Nanobody variants against ribonuclease P protein component 1

Target, ribonuclease P protein component 1: MNKDKIIEFLRGEFIGEKVEIIDSTNRDLINIKGRIIDETKNMFELETDKGIKKVQKKICKFKFLNEKIIIDGKIINYRPEDRLIKKFKDW

Starting nanobody, numbered sequentially along the chain: QLQLVESGGGLVQAGGSMRLSCAASGTSSITFTGWHRQAPGKQRELVAKIFGDYTTYDDSVKGRFTISRDNTKNTVYLQMNSLKVEDTAVYYCAARPESNLRQRYWGQGTQVTVSS

Predicted starting complex, target first:
């Protein structure tokens, strides 16, 4: 995925995306897989095989499974509507 | 107020094609648009989404399905080719109005049934 496509992805809707948490300061979150069903500035709500889990973006690194890209949650710690205009230089 | 109305679903033989439409009613343009599906006994899953020139597809539909948008009709489409029995599901359209990006709307869904 080229840089322009990654930026459009980062600005777009995350609801429905399948993710795996590959790193976190809360070790209990590592390896959780789920589908994003809601998003706020600070949180994703993930539908997992063990139920719904709210996770903080800024303490996690997410692997987006369809895009095959790893995103540091700190760079997307914005409301969905605010991400539309963000300049993403590092991810 | 935004209403999303899906159309185009129905019964089709495996290998066939079908085009779904999602028309938005109201005065606001829609954005953050996508198609999701839910098969019996399964979780709802993202099928395809479009934002600007960026499109994303689930691996199970890549090369067979195409999402597109008609700028003049406030309408999003899903062209489904080479349909398989595994594509049988209720298909849902989702979007946000540009006038209120905090609200996300779902259509009521349209059934797609692929027979062998």

All structures and effects on binding described here are computed rather than measured.

Mutant 1. Y54→I in CDR2 and R102→D in CDR3 together give a large predicted loss against the starting nanobody, which remains the working design. Before the change, Y54 lies against target K5 and E8, and R102 forms a salt bridge with target E81. The mutant cannot be placed reliably on the target, so any explanation rests on the old contacts. Isoleucine offers less surface than the ring, and aspartate would bring a negative charge up to a glutamate.

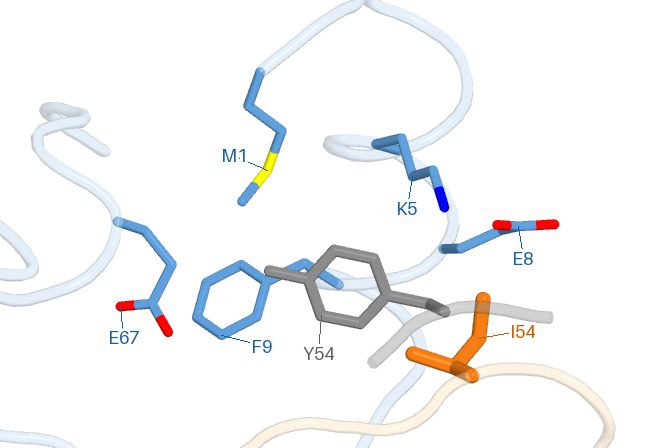
Y54→I near target K5, E8 and F9, with the old side chain in gray, the new one in orange and target residues in blue. Dashes in these pictures mark polar contacts in a single prediction; the discussion ignores those that don't recur across predictions.

Mutant 2. With D58→N in CDR2 and R96→D in CDR3, predicted binding is much weaker. Both original residues make salt bridges, D58 with target K18 and R96 with target E13. No dependable complex emerges, but neutralizing one partner and reversing the charge of the other probably removes both attractions. Their separate costs are unknown.

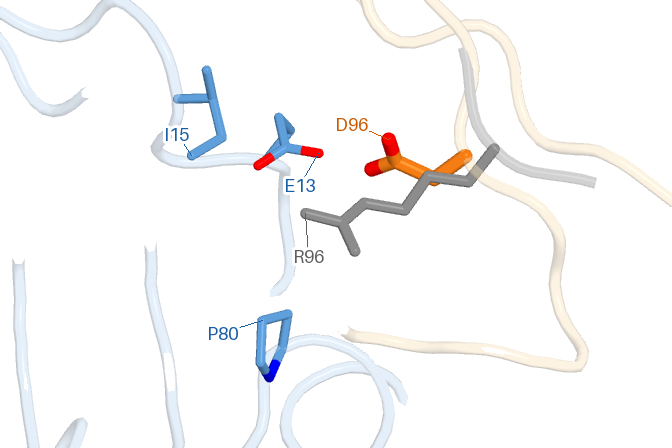
R96→D beside target E13, I15 and P80, with the mutant laid onto the working design's pose.

Mutant 3. R102→D alone makes a far poorer predicted binder. The arginine rests against target E81 and pairs with its charge, although it also sits near the positive target R79. Aspartate might seem a match for R79, yet it leaves the binding mode uncertain, which suggests that the pairing with E81 matters more. This replacement is enough to produce a loss like that of mutant 1, leaving the effect of Y54→I unresolved.

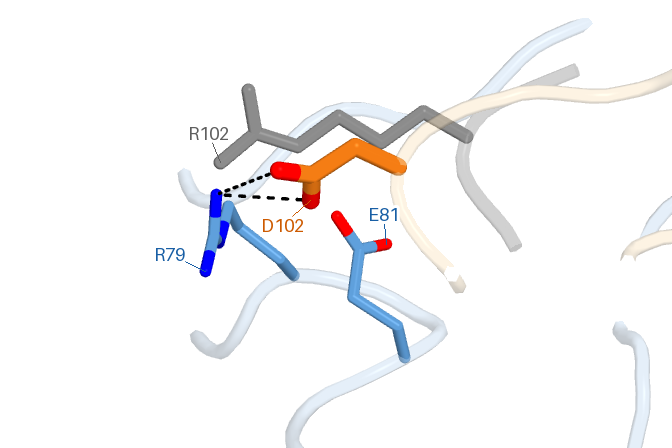
R102→D with target R79 and E81.

Mutant 4. The nanobody carrying F51→Y in CDR2 and R102→F is predicted to bind much more weakly. In the working design, F51 leans on target R11; the mutant's contacts cannot be assigned. Tyrosine adds only a hydroxyl, whereas phenylalanine at 102 removes the charge that pairs with target E81. The lost salt bridge is a plausible cause, though this pair does not isolate it.

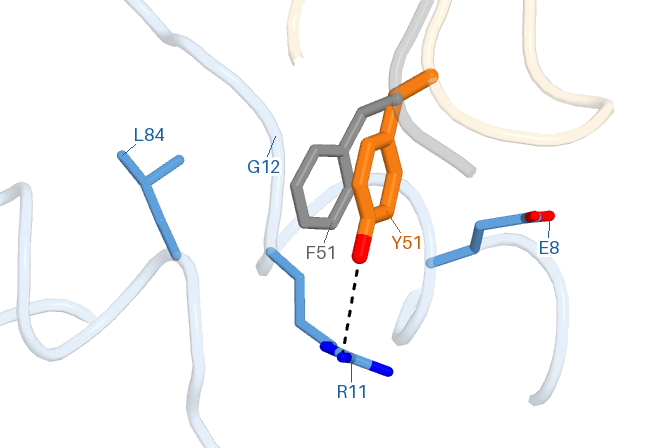
F51→Y among target E8, R11, G12 and L84.

Mutant 5. R102→Y, on its own, brings a large predicted loss. Tyrosine can pack and donate a hydrogen bond, but it cannot reproduce arginine's salt bridge to target E81, and the model settles on no clear arrangement. Every mutant with an acidic or aromatic residue here fares badly, pointing to a need for positive charge.

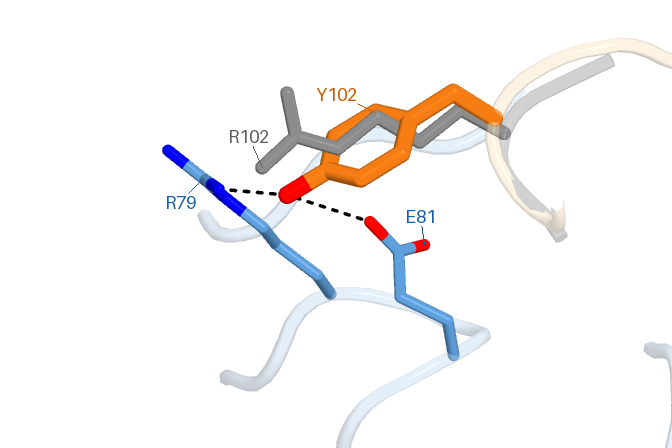
R102→Y next to target R79 and E81.

Mutant 6. Combining K49→I in CDR2 with R104→M in CDR3 yields a much poorer predicted binder. K49 donates a hydrogen bond to the backbone of target E13 and forms a salt bridge with target E17. R104 lies across target E13 and I15 and pairs with the E13 carboxylate. Neither hydrophobic replacement can keep the polar interactions, but with two changes and no trustworthy structure, the loss cannot be assigned to either.

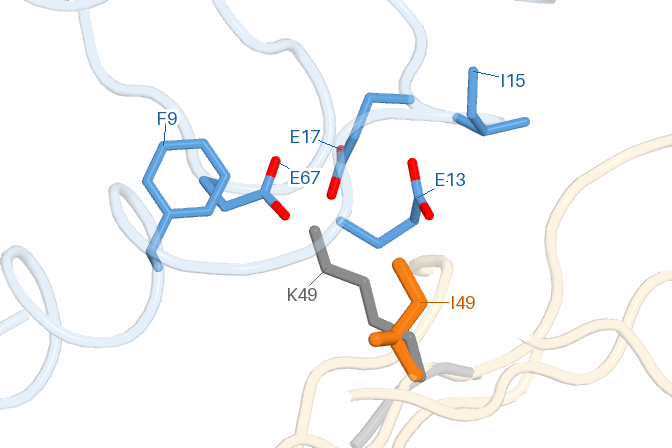
K49→I near target F9, E13 and E17, with the mutant superimposed on the working design's pose.

Mutant 7. After K49→R and D58→E, predicted binding is far weaker. Both replacements preserve charge, so the salt bridges to target E17 and K18 remain possible in principle, yet no convincing complex forms in the model. Both new side chains are longer, and arginine has a broader tip than lysine. At least one of these sites appears to depend on geometry as well as charge.

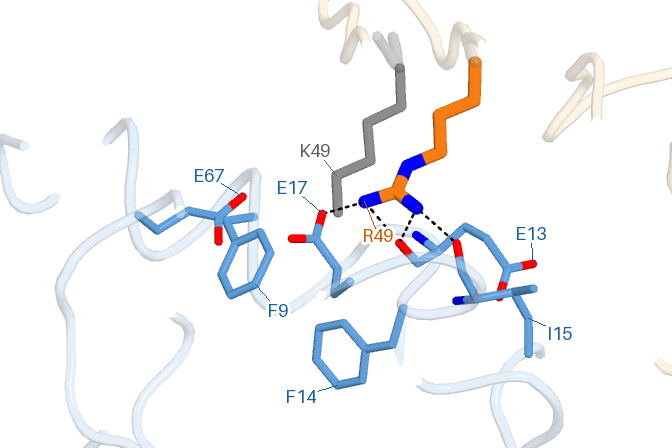
K49→R with target F9, E13, I15 and E17.

Mutant 8. D53→N in CDR2 is a predicted loss. D53 has no consistent contact with the target, and the mutant's placement is too uncertain to show what asparagine does. The contacts do not explain this result.

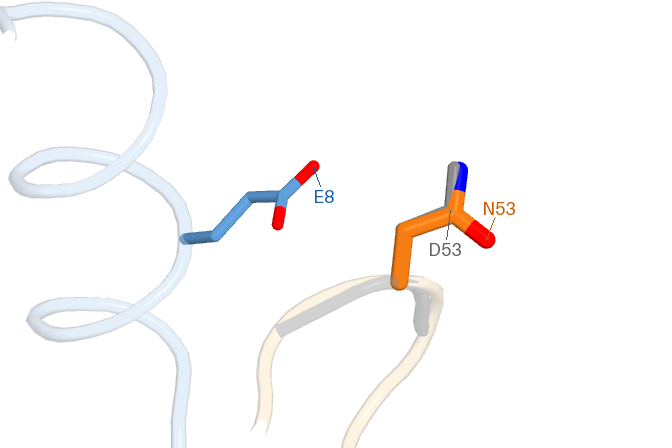
D53→N alongside target E8.

Mutant 9. Y54→L leaves predicted binding essentially unchanged. Where tyrosine lies on target K5 and E8, leucine lies on E8 and F9 of the same helix. Backbone hydrogen bonds to target E8 also appear at binder positions 53 and 54. The new contacts seem to offset those given up, so an aromatic ring looks dispensable here. The working design keeps Y54.

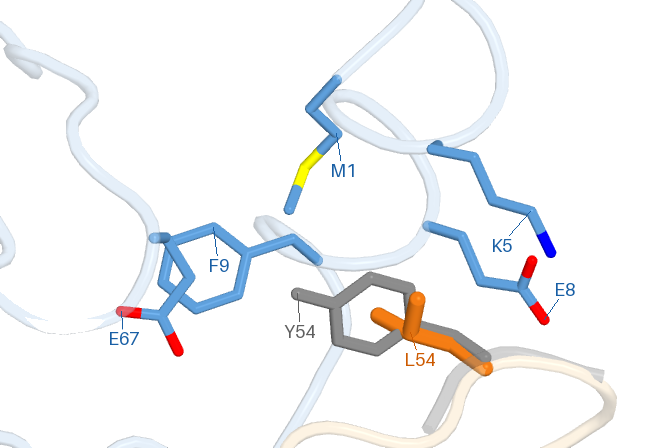
Y54→L beside target K5, E8 and F9.

Mutant 10. With Y57→S in CDR2 and R96→F, the nanobody is predicted to bind worse. Y57 only grazes target N66, while R96 supplies a salt bridge to target E13 that phenylalanine cannot make. That missing charge could account for the loss, although removing the ring at 57 might also unsettle CDR2. The mutant's structure is too doubtful to decide.

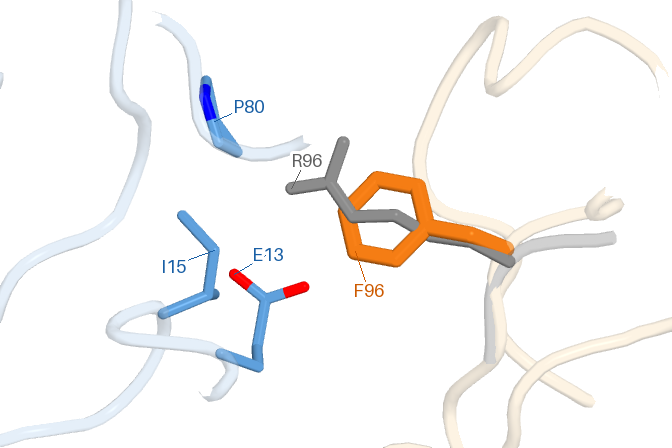
R96→F near target E13, I15 and P80, with the mutant overlaid on the working design's pose.

Mutant 11. A large predicted loss follows F32→E in CDR1 together with D58→S. F32 sits against target G12 and L84, which offer little to compensate a buried carboxylate, and serine at 58 gives up the salt bridge to target K18. Either could be responsible, and the new contacts are undetermined. All mutants that alter D58 do badly, but each also carries another replacement.

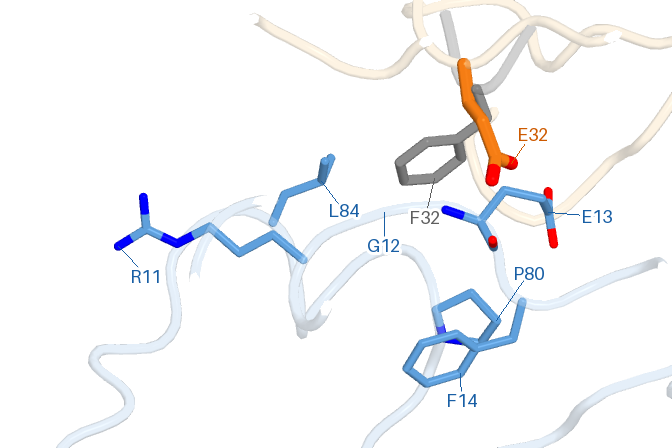
F32→E among target G12, E13 and L84, with the mutant laid onto the working design's pose.

Mutant 12. T56→R in CDR2 plus L101→M in CDR3 makes a poorer predicted binder. T56 rests on target E67, and L101 on target E81. An arginine near E67 looks attractive by charge, but there is no reliable pose to support such a pairing. It may be too long for the space threonine occupies, or flexible methionine may fit less well than leucine.

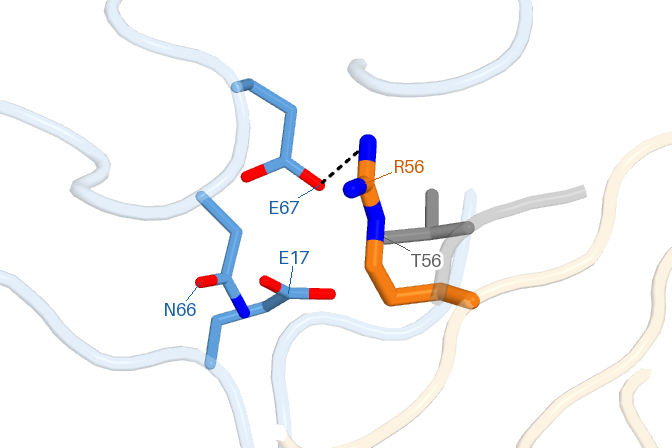
T56→R with target E17, N66 and E67.

Mutant 13. F32→A and F51→Y together give a large predicted gain. Phenylalanine at 32 covers target G12 and L84, whereas alanine only brushes target E13 and L84. The ring at 51 keeps its contact with target R11, now reaches G12 and L84 as well, and gains a hydrogen bond to the L84 backbone. Binder T56 also acquires a hydrogen bond to target E67. A reasonable reading is that shrinking residue 32 makes room for tyrosine to take over the same patch and add a polar contact, although neither replacement is tested alone. The presence of F51→Y in mutant 4 shows that it does not ensure a gain in every setting. Both replacements enter the working design.

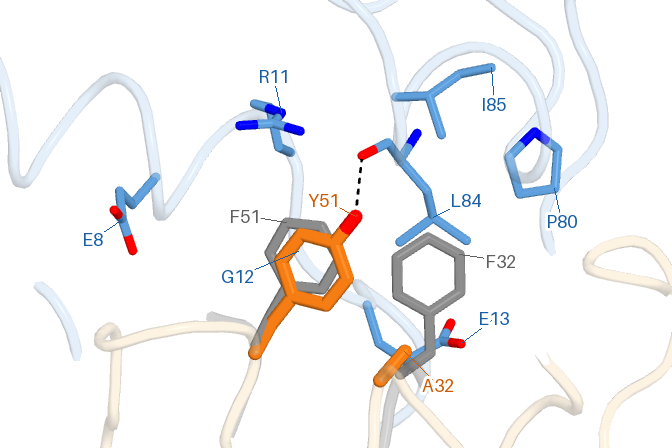
F51→Y and F32→A with target R11, G12, E13 and L84.

Mutant 14. Compared with the updated working design, R96→W is predicted to bind much worse. In this background R96 touches target L84 in addition to pairing with target E13. Tryptophan offers plenty of nonpolar surface but no charge, and the mutant has no well-defined position on the target. The missing salt bridge is a likely cause, perhaps compounded by the rigid ring.

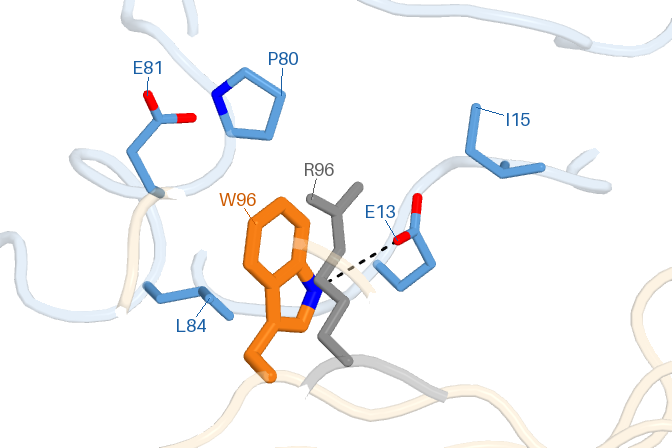
R96→W near target E13, I15, P80 and L84.

Mutant 15. With R96→G, predicted binding is far weaker. Glycine has no side chain to reach target E13 or L84 and may loosen CDR3; the complex is again poorly defined. Since both very small and very large residues lose here, crowding cannot be the whole explanation. What aspartate, phenylalanine, tryptophan and glycine all lack is a positive charge to offer E13. R96 stays.

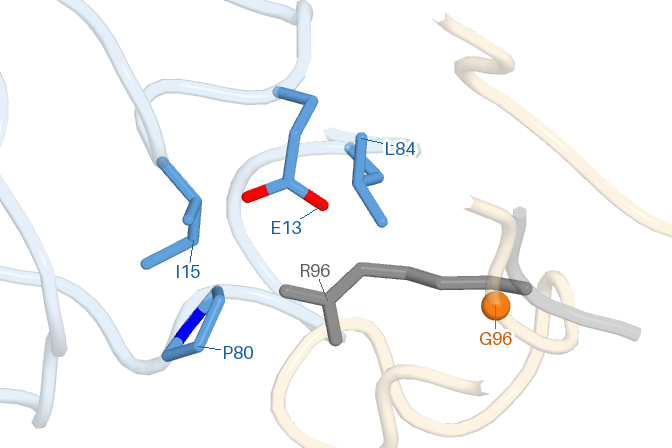
R96→G beside target E13, P80 and L84, with the mutant superimposed on the working design's pose.

Mutant 16. The R104→L mutant is predicted to bind much more tightly than the working design. Leucine keeps arginine's packing against target E13 and I15 while giving up the salt bridge to E13. A branched hydrocarbon plausibly suits I15 and the nonpolar stem of E13, and because binder R96 still pairs with that glutamate, a second arginine may be unnecessary. Contacts also shift elsewhere. Binder K49 now touches target F9, and binder Y51 moves onto target K5 and E8, leaving R11, G12 and its hydrogen bond to L84. That hydrogen bond thus seems inessential, and part of the gain may come from the rearrangement. The replacement is carried forward.

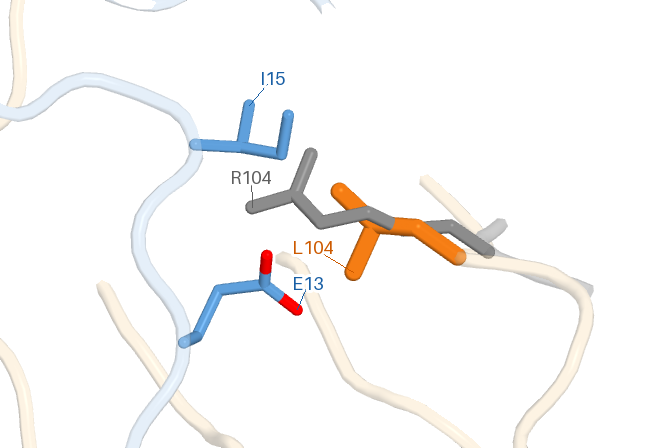
R104→L with target E13 and I15.

The best design overall is mutant 16, which carries F32→A, F51→Y and R104→L. It is a far better predicted binder than the starting nanobody, and its interface is modelled with confidence.

Final sequence: QLQLVESGGGLVQAGGSMRLSCAASGTSSITATGWHRQAPGKQRELVAKIYGDYTTYDDSVKGRFTISRDNTKNTVYLQMNSLKVEDTAVYYCAARPESNLRQLYWGQGTQVTVSS

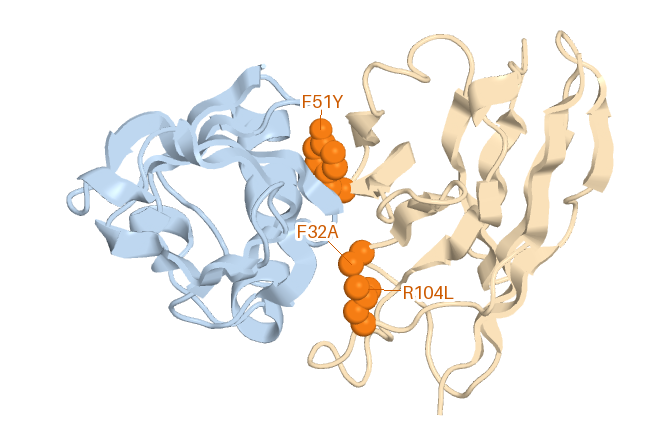
The whole final complex, with the target in pale blue, the binder in pale orange and the side chains that differ from the start as orange spheres.

Against this target, the predictions favor a set of well-placed charges with snug packing around them. The clearest preferences are in CDR3, with arginine at binder position 96 facing target E13 and arginine at 102 facing target E81. In CDR2 they favor lysine at 49 for target E17 and the E13 backbone, and aspartate at 58 for target K18, though that evidence comes only from paired replacements. In the final model the binder's framework adds Q43 against target E47, E45 against R35, L46 against G16 and E17, and D59 against K68; none of these is varied.

For packing, the predictions favor leucine at binder position 104 over target E13 and I15, and a small residue at 32 combined with tyrosine at 51, whose ring ends up on the target helix bearing K5, E8 and F9. Position 54 meets the same helix and accepts tyrosine or leucine in the starting background. The binder's T56 and L101 are best kept against target E67 and E81, and D53 is worth retaining despite having no steady contact. The changes to avoid are removing or reversing the charge at 96 or 102 and lengthening 49 and 58 together, with an acid at 32 also suspect. A salt bridge need not always be preserved: where two binder arginines share one target glutamate, as at E13, the predictions favor keeping R96 and giving position 104 a hydrophobic side chain.